A phenylalanine on an exposed strand is the landmark of this site: a flat, greasy aromatic ring with charged residues close by in the sequence. It belongs to the sporulation protein YabP from an unclassified Clostridium, and the sequence used here may be only one domain of that protein.

Target sequence: MVEERKQNNINVMQNVVLENREKLNVTGINDILSFDDQVVILSTDLGMLTIKGSELKINKLNIDESEVKIEGNISNIGYSQDTEEKKGENIFSKIFR

The phenylalanine is F35. Around it the site mixes greasy residues (I32, L33, I58, L61, I63), acidic ones (D31, D36, D37, E55) and basic ones (K57, K60), mostly on strands. A binder therefore has to satisfy oily patches and charges of both signs.

The binder is a nanobody, a single antibody domain that usually grips its target with three loops, CDR1, CDR2 and CDR3. Residues are numbered sequentially along each chain shown.

Starting nanobody: QVQLQESGGGLEQPGGSLRLSCATSGVDIGDSFVGWYRQAPGKQRELVATFLRSGSINYADFVEGRFTISRDNAKNTVYLQMNGLRPEDTAVYYCHALAKPPGDPDYYDYWGQGTQVTVSS

The two are predicted to dock like this:
Amino acid sequence: MVEERKQNNINVMQNVVLENREKLNVTGINDILSFDDQVVILSTDLGMLTIKGSELKINKLNIDESEVKIEGNISNIGYSQDTEEKKGENIFSKIFR
Amino acid sequence: QVQLQESGGGLEQPGGSLRLSCATSGVDIGDSFVGWYRQAPGKQRELVATFLRSGSINYADFVEGRFTISRDNAKNTVYLQMNGLRPEDTAVYYCHALAKPPGDPDYYDYWGQGTQVTVSS
Repeated sequence: MVEERKQNNINVMQNVVLENREKLNVTGINDILSFDDQVVILSTDLGMLTIKGSELKINKLNIDESEVKIEGNISNIGYSQDTEEKKGENIFSKIFR
Repeated sequence: QVQLQESGGGLEQPGGSLRLSCATSGVDIGDSFVGWYRQAPGKQRELVATFLRSGSINYADFVEGRFTISRDNAKNTVYLQMNGLRPEDTAVYYCHALAKPPGDPDYYDYWGQGTQVTVSS
């Protein structure tokens, strides 16, 4: 009996709601992979989600609810085009070859 | 109750070193985002370095390998070792945590009062 950790969230929905390019609410995230005042990178089941801007900050994070609230001047929001993450391969491997 | 208290700032020469400390209470730094921001006069507050919740470390690009963040979970203390100091590093340095207060499932921002770092020209 291999128990699969099954949350009650059978319909995990990712929403990205941007207000005035200043306030961003993202649901359906797994964690924050990197952040500073210019870039926030989120791990999600739909791929890596990169937020670019200036004066970026994380106002609120709820990992259990898979939600993050980001504020700042937001210039770009983009997904990775990779369809699968490969175990054991890191971002430096892709950058250097 | 969550508390963050910085120490270790001061005046230093270019190329010198300082070590900042942030004593924390009411927070599990091993399950939090804790680190350092700075604010120079007339500028916006900017990230210097932080632990992510995974334990990985994120450094701002301007650090350029000169600063090292570390922590001692048993002492609830986060450190910033600053080497190769430059006049542009002159700022108030703030300890920051994105952490859960006791009895709350959500993470919130907490800030220390700041410690001044001044690098002479």

The structures and effects below all come from a structural model; they are likely, but nobody has verified them at the bench. The model cannot place this starting nanobody on the target reliably, so early comparisons have few contacts to lean on. Each mutant is compared with the parent sequence, meaning the best design up to that point.

## Trial 1: D31R + D106T

What happens when two of the binder's acidic residues go at once? D31 in CDR1 becomes a basic arginine, and D106 in CDR3 becomes a small, neutral threonine.

Result: the mutant is predicted to bind worse, so the parent sequence keeps both aspartates. Neither the old nor the new side chains have a trustworthy position, so no contact can be blamed. One possible cost is the loss of negative charge at D106, since the target offers lysines. The two swaps are not separated here.

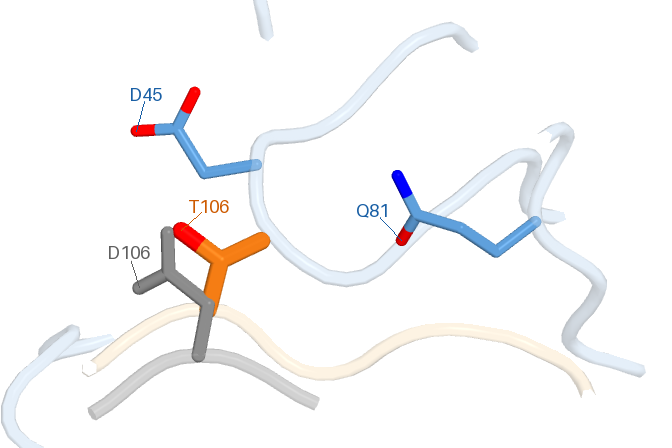
Close-up of D106T, with the old binder laid onto the new pose: old side chain gray, new one orange, target residues D45 and Q81 blue. Here and below, any dashes link polar atoms that lie close in one sampled model; the text goes by what most predictions agree on, which may be fewer bonds.

## Trial 2: Y107P

Can proline stand in for tyrosine in the middle of CDR3? Y107P replaces a large aromatic side chain with a compact, rigid one.

Result: computed binding goes down, and Y107 stays. The model settles on no dependable position for this residue before or after the swap. The likeliest reason is simply that proline gives up the broad aromatic surface that tyrosine can offer a greasy site.

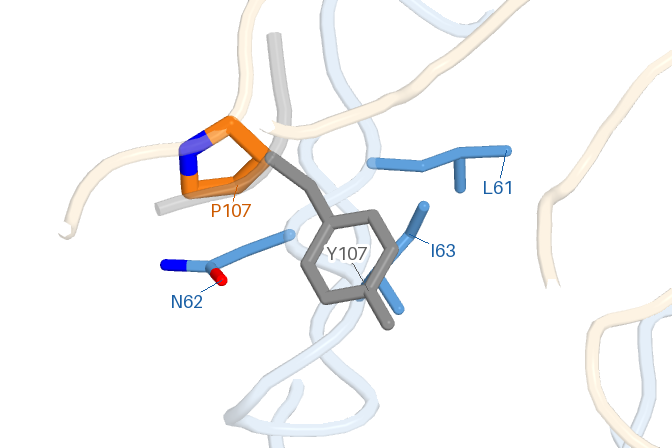
Close-up of Y107P, with the old binder laid onto the new pose and target residues L61, N62 and I63 drawn.

## Trial 3: D106H

Does position 106 in CDR3 accept a ring in place of an acid? D106H trades aspartate's negative charge for histidine, which is larger and mostly neutral at ordinary pH.

Result: the mutant is expected to be a weaker binder, and D106 remains in the parent sequence. Contacts cannot be compared, because the placement is uncertain on both sides of the swap. The missing negative charge is again a plausible cause, and this time no second edit clouds the view.

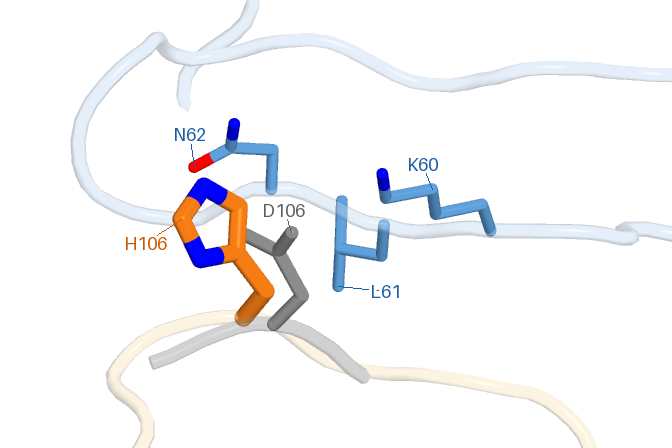
Close-up of D106H, with target residues K60, L61 and N62 drawn.

## Trial 4: L98G

How much does a greasy side chain near the start of CDR3 matter? L98G strips leucine back to glycine, which has no side chain beyond a hydrogen.

Result: the swap is predicted to destabilize the complex, and L98 is kept. No reliable contact is available for either residue. Glycine removes all of leucine's oily surface, which may be what the mutant misses.

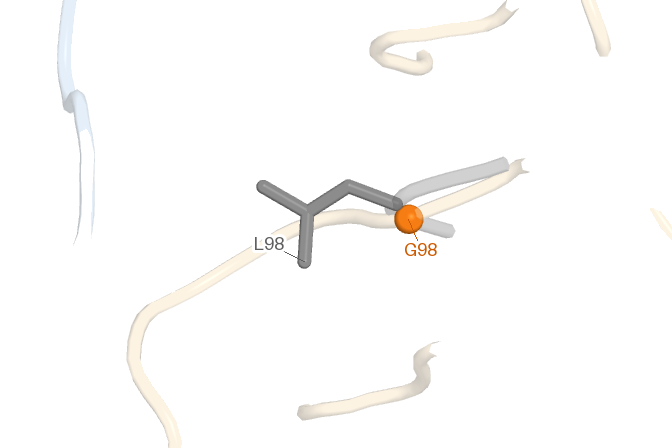
Close-up of L98G, with the old binder laid onto the new pose and no target residue close enough to be drawn.

## Trial 5: L52V + R53K

Are two conservative swaps in CDR2 harmless? L52V trims a greasy side chain slightly, while R53K keeps the positive charge but changes the group that carries it.

Result: predicted binding is reduced, and the parent sequence is unchanged. Both residues lack a settled position in the model, before and after. Nothing in the contacts explains why such mild swaps cost anything, and the pair cannot be split into its parts.

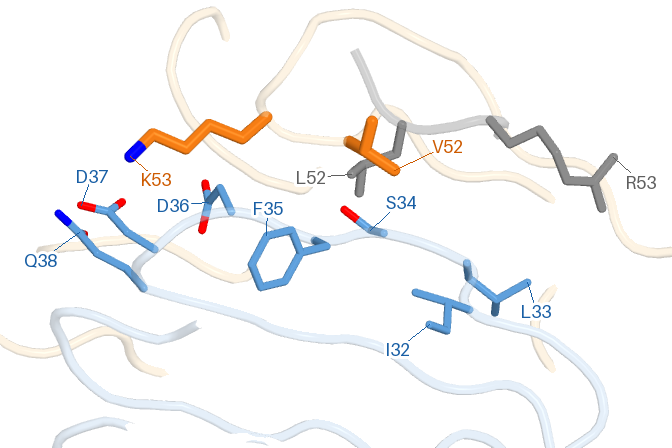
Close-up of L52V and R53K, with target residues I32, L33, S34, F35, D36, D37 and Q38 drawn.

## Trial 6: R53W + N58M

What if CDR2 turns greasier? R53W puts a large aromatic ring where a positive charge was, and N58M turns a polar asparagine into an oily methionine.

Result: the mutant is predicted to bind worse, and neither swap is carried forward. The model again offers no firm contacts to compare. Both swaps give up polar character, which may suit the acidic parts of the target less well, but the contribution of each is unknown.

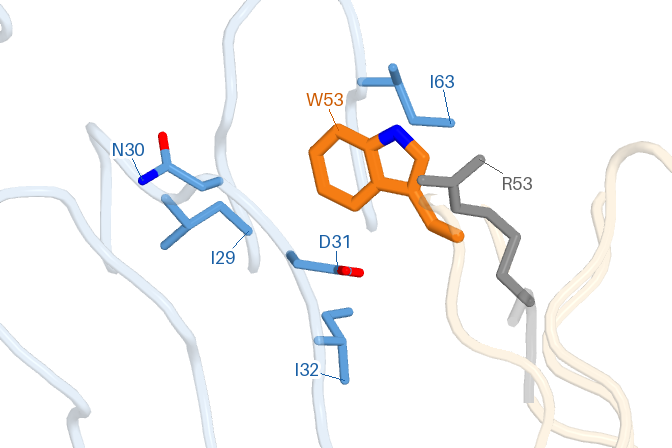
Close-up of R53W, with target residues I29, N30, D31, I32 and I63 drawn.

## Trial 7: N58G + Y107H

Can the binder manage with less at two loop positions? N58G removes the polar side chain in CDR2, and Y107H exchanges a tyrosine in CDR3 for a smaller, more polar ring.

Result: computed binding drops, so N58 and Y107 both stay. Their positions on the target remain unresolved, as do those of their replacements. Each swap shrinks a side chain, and the lost surface could account for the drop, though the share of each is open.

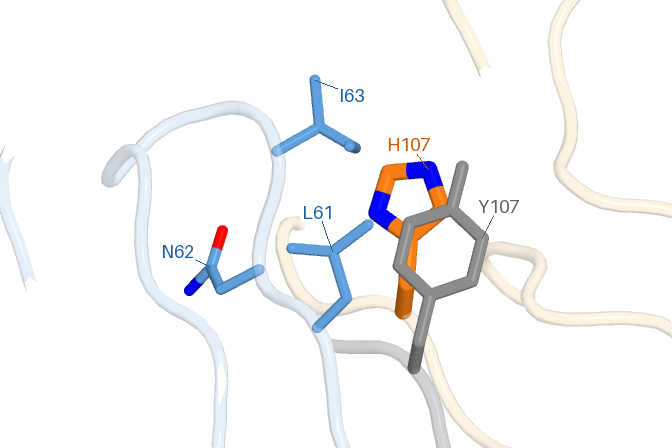
Close-up of Y107H, with target residues L61, N62 and I63 drawn.

## Trial 8: F33A + K100R

What follows when an aromatic residue in CDR1 shrinks while a basic residue in CDR3 keeps its charge? F33A cuts phenylalanine down to a methyl group; K100R replaces one positive side chain with another.

Result: the mutant is expected to be the weaker binder, and the parent sequence stands. No dependable contacts exist for either position. F33A is the more drastic change, and its lost greasy surface is a reasonable suspect, but the test does not isolate it.

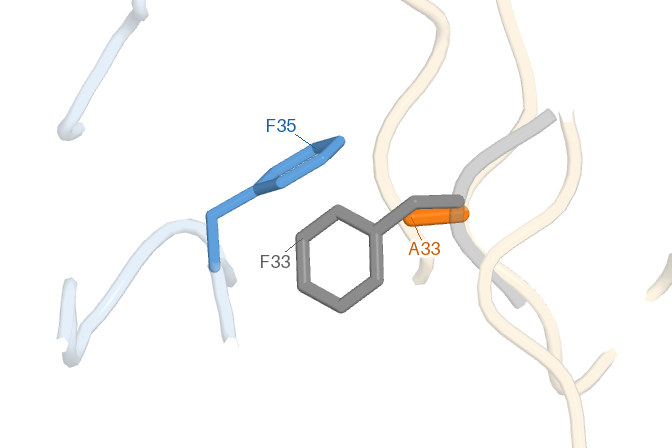
Close-up of F33A, with the old binder laid onto the new pose and target residue F35 drawn.

## Trial 9: D109E

Does one extra carbon matter late in CDR3? D109E keeps the acid but puts it on a longer side chain.

Result: the swap is predicted to stabilize the complex, and E109 enters the parent sequence. D109 has no reliable position, whereas E109 lightly touches the target's K57 and I58. The longer reach may bring the negative charge nearer to the positive K57.

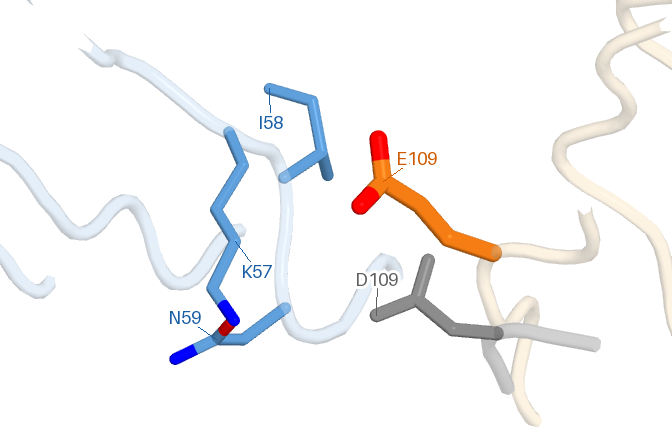
Close-up of D109E, with target residues K57, I58 and N59 drawn.

## Trial 10: D31G + L52K

Can one loop lose a charge while another gains one? D31G removes an acidic side chain from CDR1, and L52K replaces a greasy residue in CDR2 with a long, positive one.

Result: predicted binding is improved, and both swaps are carried forward. Position 31 has no lasting contact with the target either way. L52 rests against the target's L33, while K52 only grazes it. Elsewhere, Y108 now lies against K60, and the side chain of E109 hydrogen-bonds to the backbone of I58. The contacts at the swapped positions do not explain the gain.

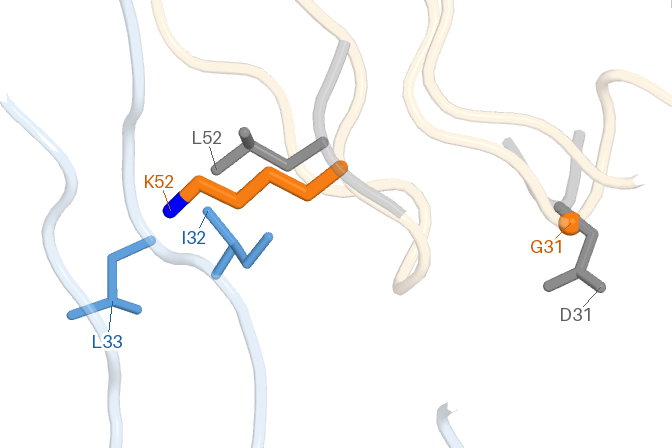
Close-up of L52K and D31G, with target residues I32 and L33 drawn.

## Trial 11: K52G + E109Q

What becomes of the binder without these two charges? K52G removes a positive side chain from CDR2, and E109Q makes a CDR3 acid neutral at almost the same size.

Result: the mutant is predicted to bind much worse, so K52 and E109 stay. In the parent sequence, K52 has only a slight contact with L33, but E109 nestles against F35 and I58 and its side chain hydrogen-bonds to I58's backbone. In the mutant the model loses its reliable placement altogether. The lost charge at 109 may contribute, though the swaps are tested together.

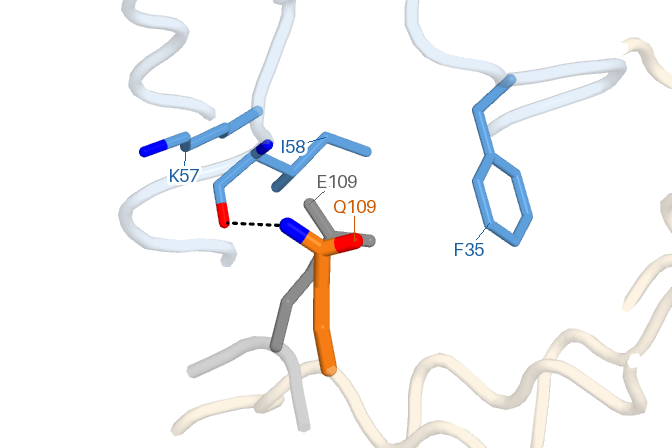
Close-up of E109Q, with target residues F35, K57 and I58 drawn.

## Trial 12: L98F + Y107R

Can CDR3 take a bigger greasy residue at one position and a charged one at another? L98F enlarges the side chain and adds a ring; Y107R replaces a ring with a long, positive chain.

Result: computed binding falls sharply, and the parent sequence keeps L98 and Y107. There, L98 sits against F35, I58 and L61, while Y107 covers L61 and I63 and shares a backbone-to-backbone hydrogen bond with L61. None of this survives with any confidence in the mutant. Arginine's charge is probably a poor match for the greasy L61 and I63, but L98F may also do harm.

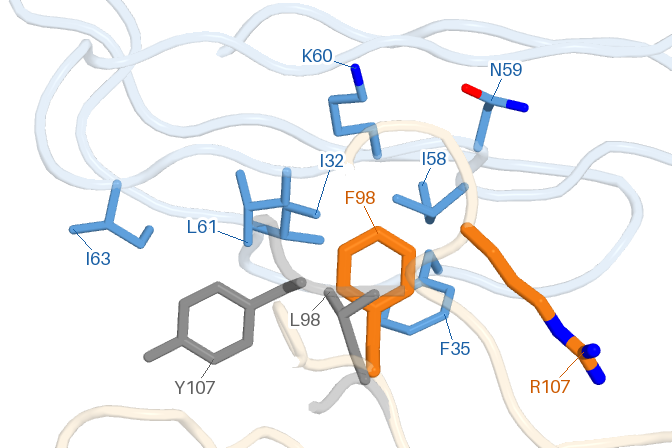
Close-up of L98F and Y107R, with the variant laid onto the earlier design's pose and target residues I32, F35, I58, N59, K60, L61 and I63 drawn.

## Trial 13: P105S + E109Q

Does a new polar group in CDR3 go well with a neutral residue at 109? P105S swaps rigid proline for small, polar serine, alongside the acid-to-amide change E109Q.

Result: the pair is predicted to destabilize the complex, and neither swap is kept. P105 only brushes L61 and N62, whereas S105 gains a hydrogen bond to N62. Q109 still touches I58 but loses F35 and the hydrogen bond to I58's backbone. Those losses may outweigh the serine's gain.

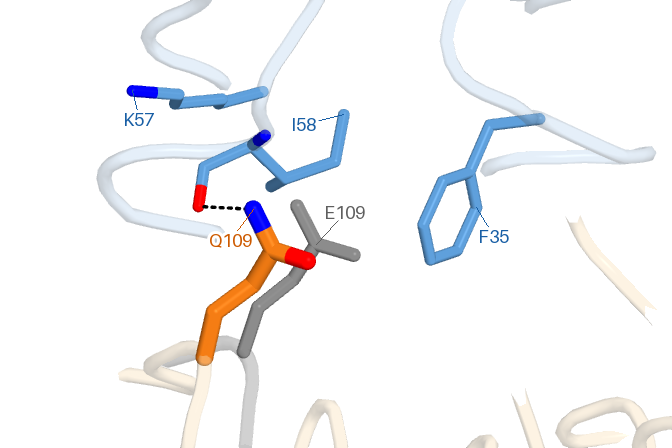
Close-up of E109Q, with target residues F35, K57 and I58 drawn.

## Trial 14: N58K + P105S

What does a positive charge do at position 58 in CDR2, with serine at 105 in CDR3? N58K replaces a neutral polar residue with a long, basic one.

Result: the mutant is expected to be a stronger binder, and K58 and S105 join the parent sequence. N58 has only a marginal contact with S34; K58 hydrogen-bonds to S34 and forms a salt bridge with D36. S105 hydrogen-bonds to N62. The binder also shifts on the target: F33 meets S34, Q44 hydrogen-bonds to E55 and L47 meets D36, while D106 loses a salt bridge with K60. Opposite charges at K58 and D36 offer a sensible reason, but serine's share is not isolated.

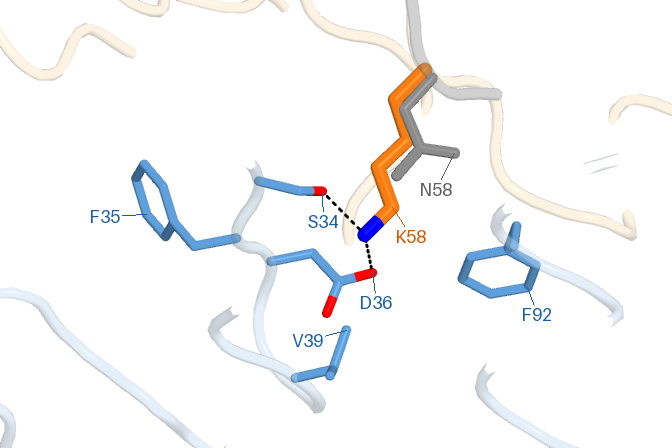
Close-up of N58K, with the old binder laid onto the new pose and target residues S34, F35, D36, V39 and F92 drawn.

## Trial 15: Y108F

Does the hydroxyl group of Y108, in CDR3, earn its place? Y108F removes it and leaves the aromatic ring.

Result: predicted binding is essentially unchanged, and Y108 stays in the parent sequence. Y108 lies against K60, while F108 makes only a faint contact with N59. Neither the hydroxyl nor the contact with K60 appears to matter much to the prediction.

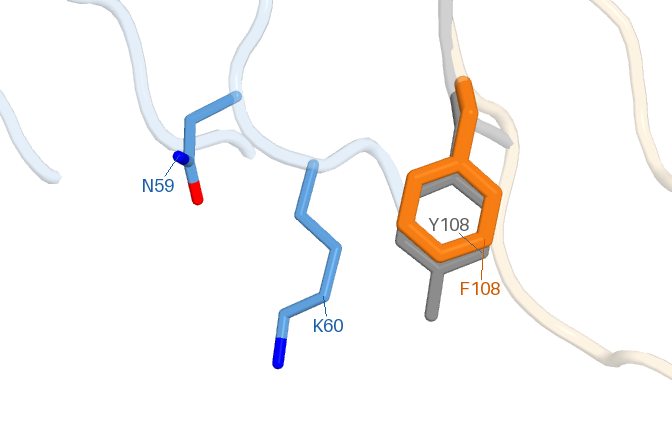
Close-up of Y108F, with target residues N59 and K60 drawn.

## Trial 16: D28I + Y108E

What if CDR1 loses an acid while CDR3 gains one? D28I puts a greasy residue in place of a charged one, and Y108E exchanges an aromatic ring for a negative charge.

Result: computed binding goes up, and I28 and E108 are both adopted. Position 28 has no steady contact with the target before or after. Y108 leans on K60, whereas E108 makes only a slight contact with N59. Meanwhile D106 regains its salt bridge with K60. Extra negative charge near this lysine may help, but the direct contacts of the swapped residues do not prove it.

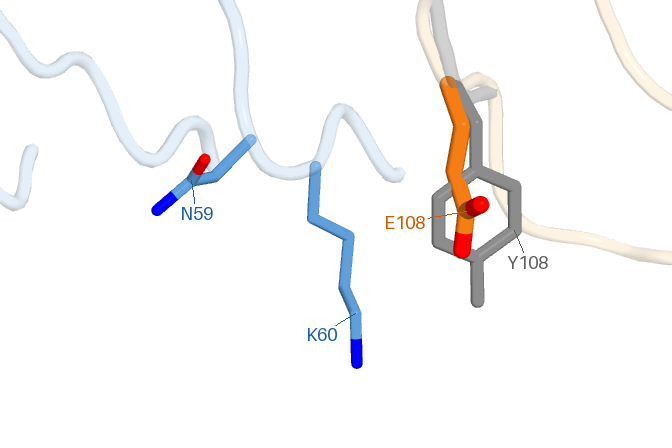
Close-up of Y108E, with target residues N59 and K60 drawn.

## The best design

The mutant from Trial 16 is the best overall, and it is predicted to bind far better than the starting nanobody. It carries D28I, D31G, L52K, N58K, P105S, Y108E and D109E. The model's confidence in its interface is moderate.

Final sequence: QVQLQESGGGLEQPGGSLRLSCATSGVIIGGSFVGWYRQAPGKQRELVATFKRSGSIKYADFVEGRFTISRDNAKNTVYLQMNGLRPEDTAVYYCHALAKPPGDSDYEEYWGQGTQVTVSS

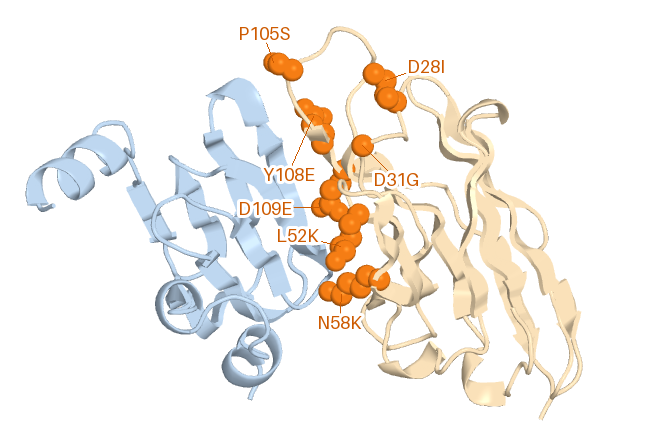
The whole final complex, target pale blue and binder pale orange, with the side chains that differ from the start shown as orange spheres.

## What this target wants from a binder

The predictions favor a CDR3 that mixes greasy and acidic side chains. L98 meets I32 and I58, and Y107 covers L61 and I63 while pairing with L61 through the backbone. Glycine at 98 and proline at 107 are each predicted to be worse on their own. Phenylalanine at 98, and histidine or arginine at 107, appear only in losing pairs, so the case against them is less certain.

Acids are favored at 106 and 109. D106 bridges K60 and hydrogen-bonds to N62; histidine alone is worse there, and threonine is worse as part of a pair. At 109, the longer glutamate beats aspartate in a clean test. It reaches F35, K57 and I58, and both pairs containing glutamine do worse.

In CDR2, a positive charge at 58 matches D36, although K58 is tested only alongside P105S. R53 bridges D31 and touches I63; lysine and tryptophan there both appear in losing pairs. Position 52 is harder to read: lysine is in a winning pair, yet its contact is slight.

Around these, F33 meets I32, S34 and F35, H96 meets F35, and the framework residues Y37, Q44 and L47 reach D37, E55 and D36. F33 is best left large and greasy, with the caution that alanine is tested only in a pair. Position 108 looks tolerant: losing the hydroxyl changes nothing, and glutamate arrives in a winning pair.

What to avoid, then, is neutralizing the acids that face K57 and K60, shrinking the greasy residues that cover the oily patches, or placing a charge against L61 and I63.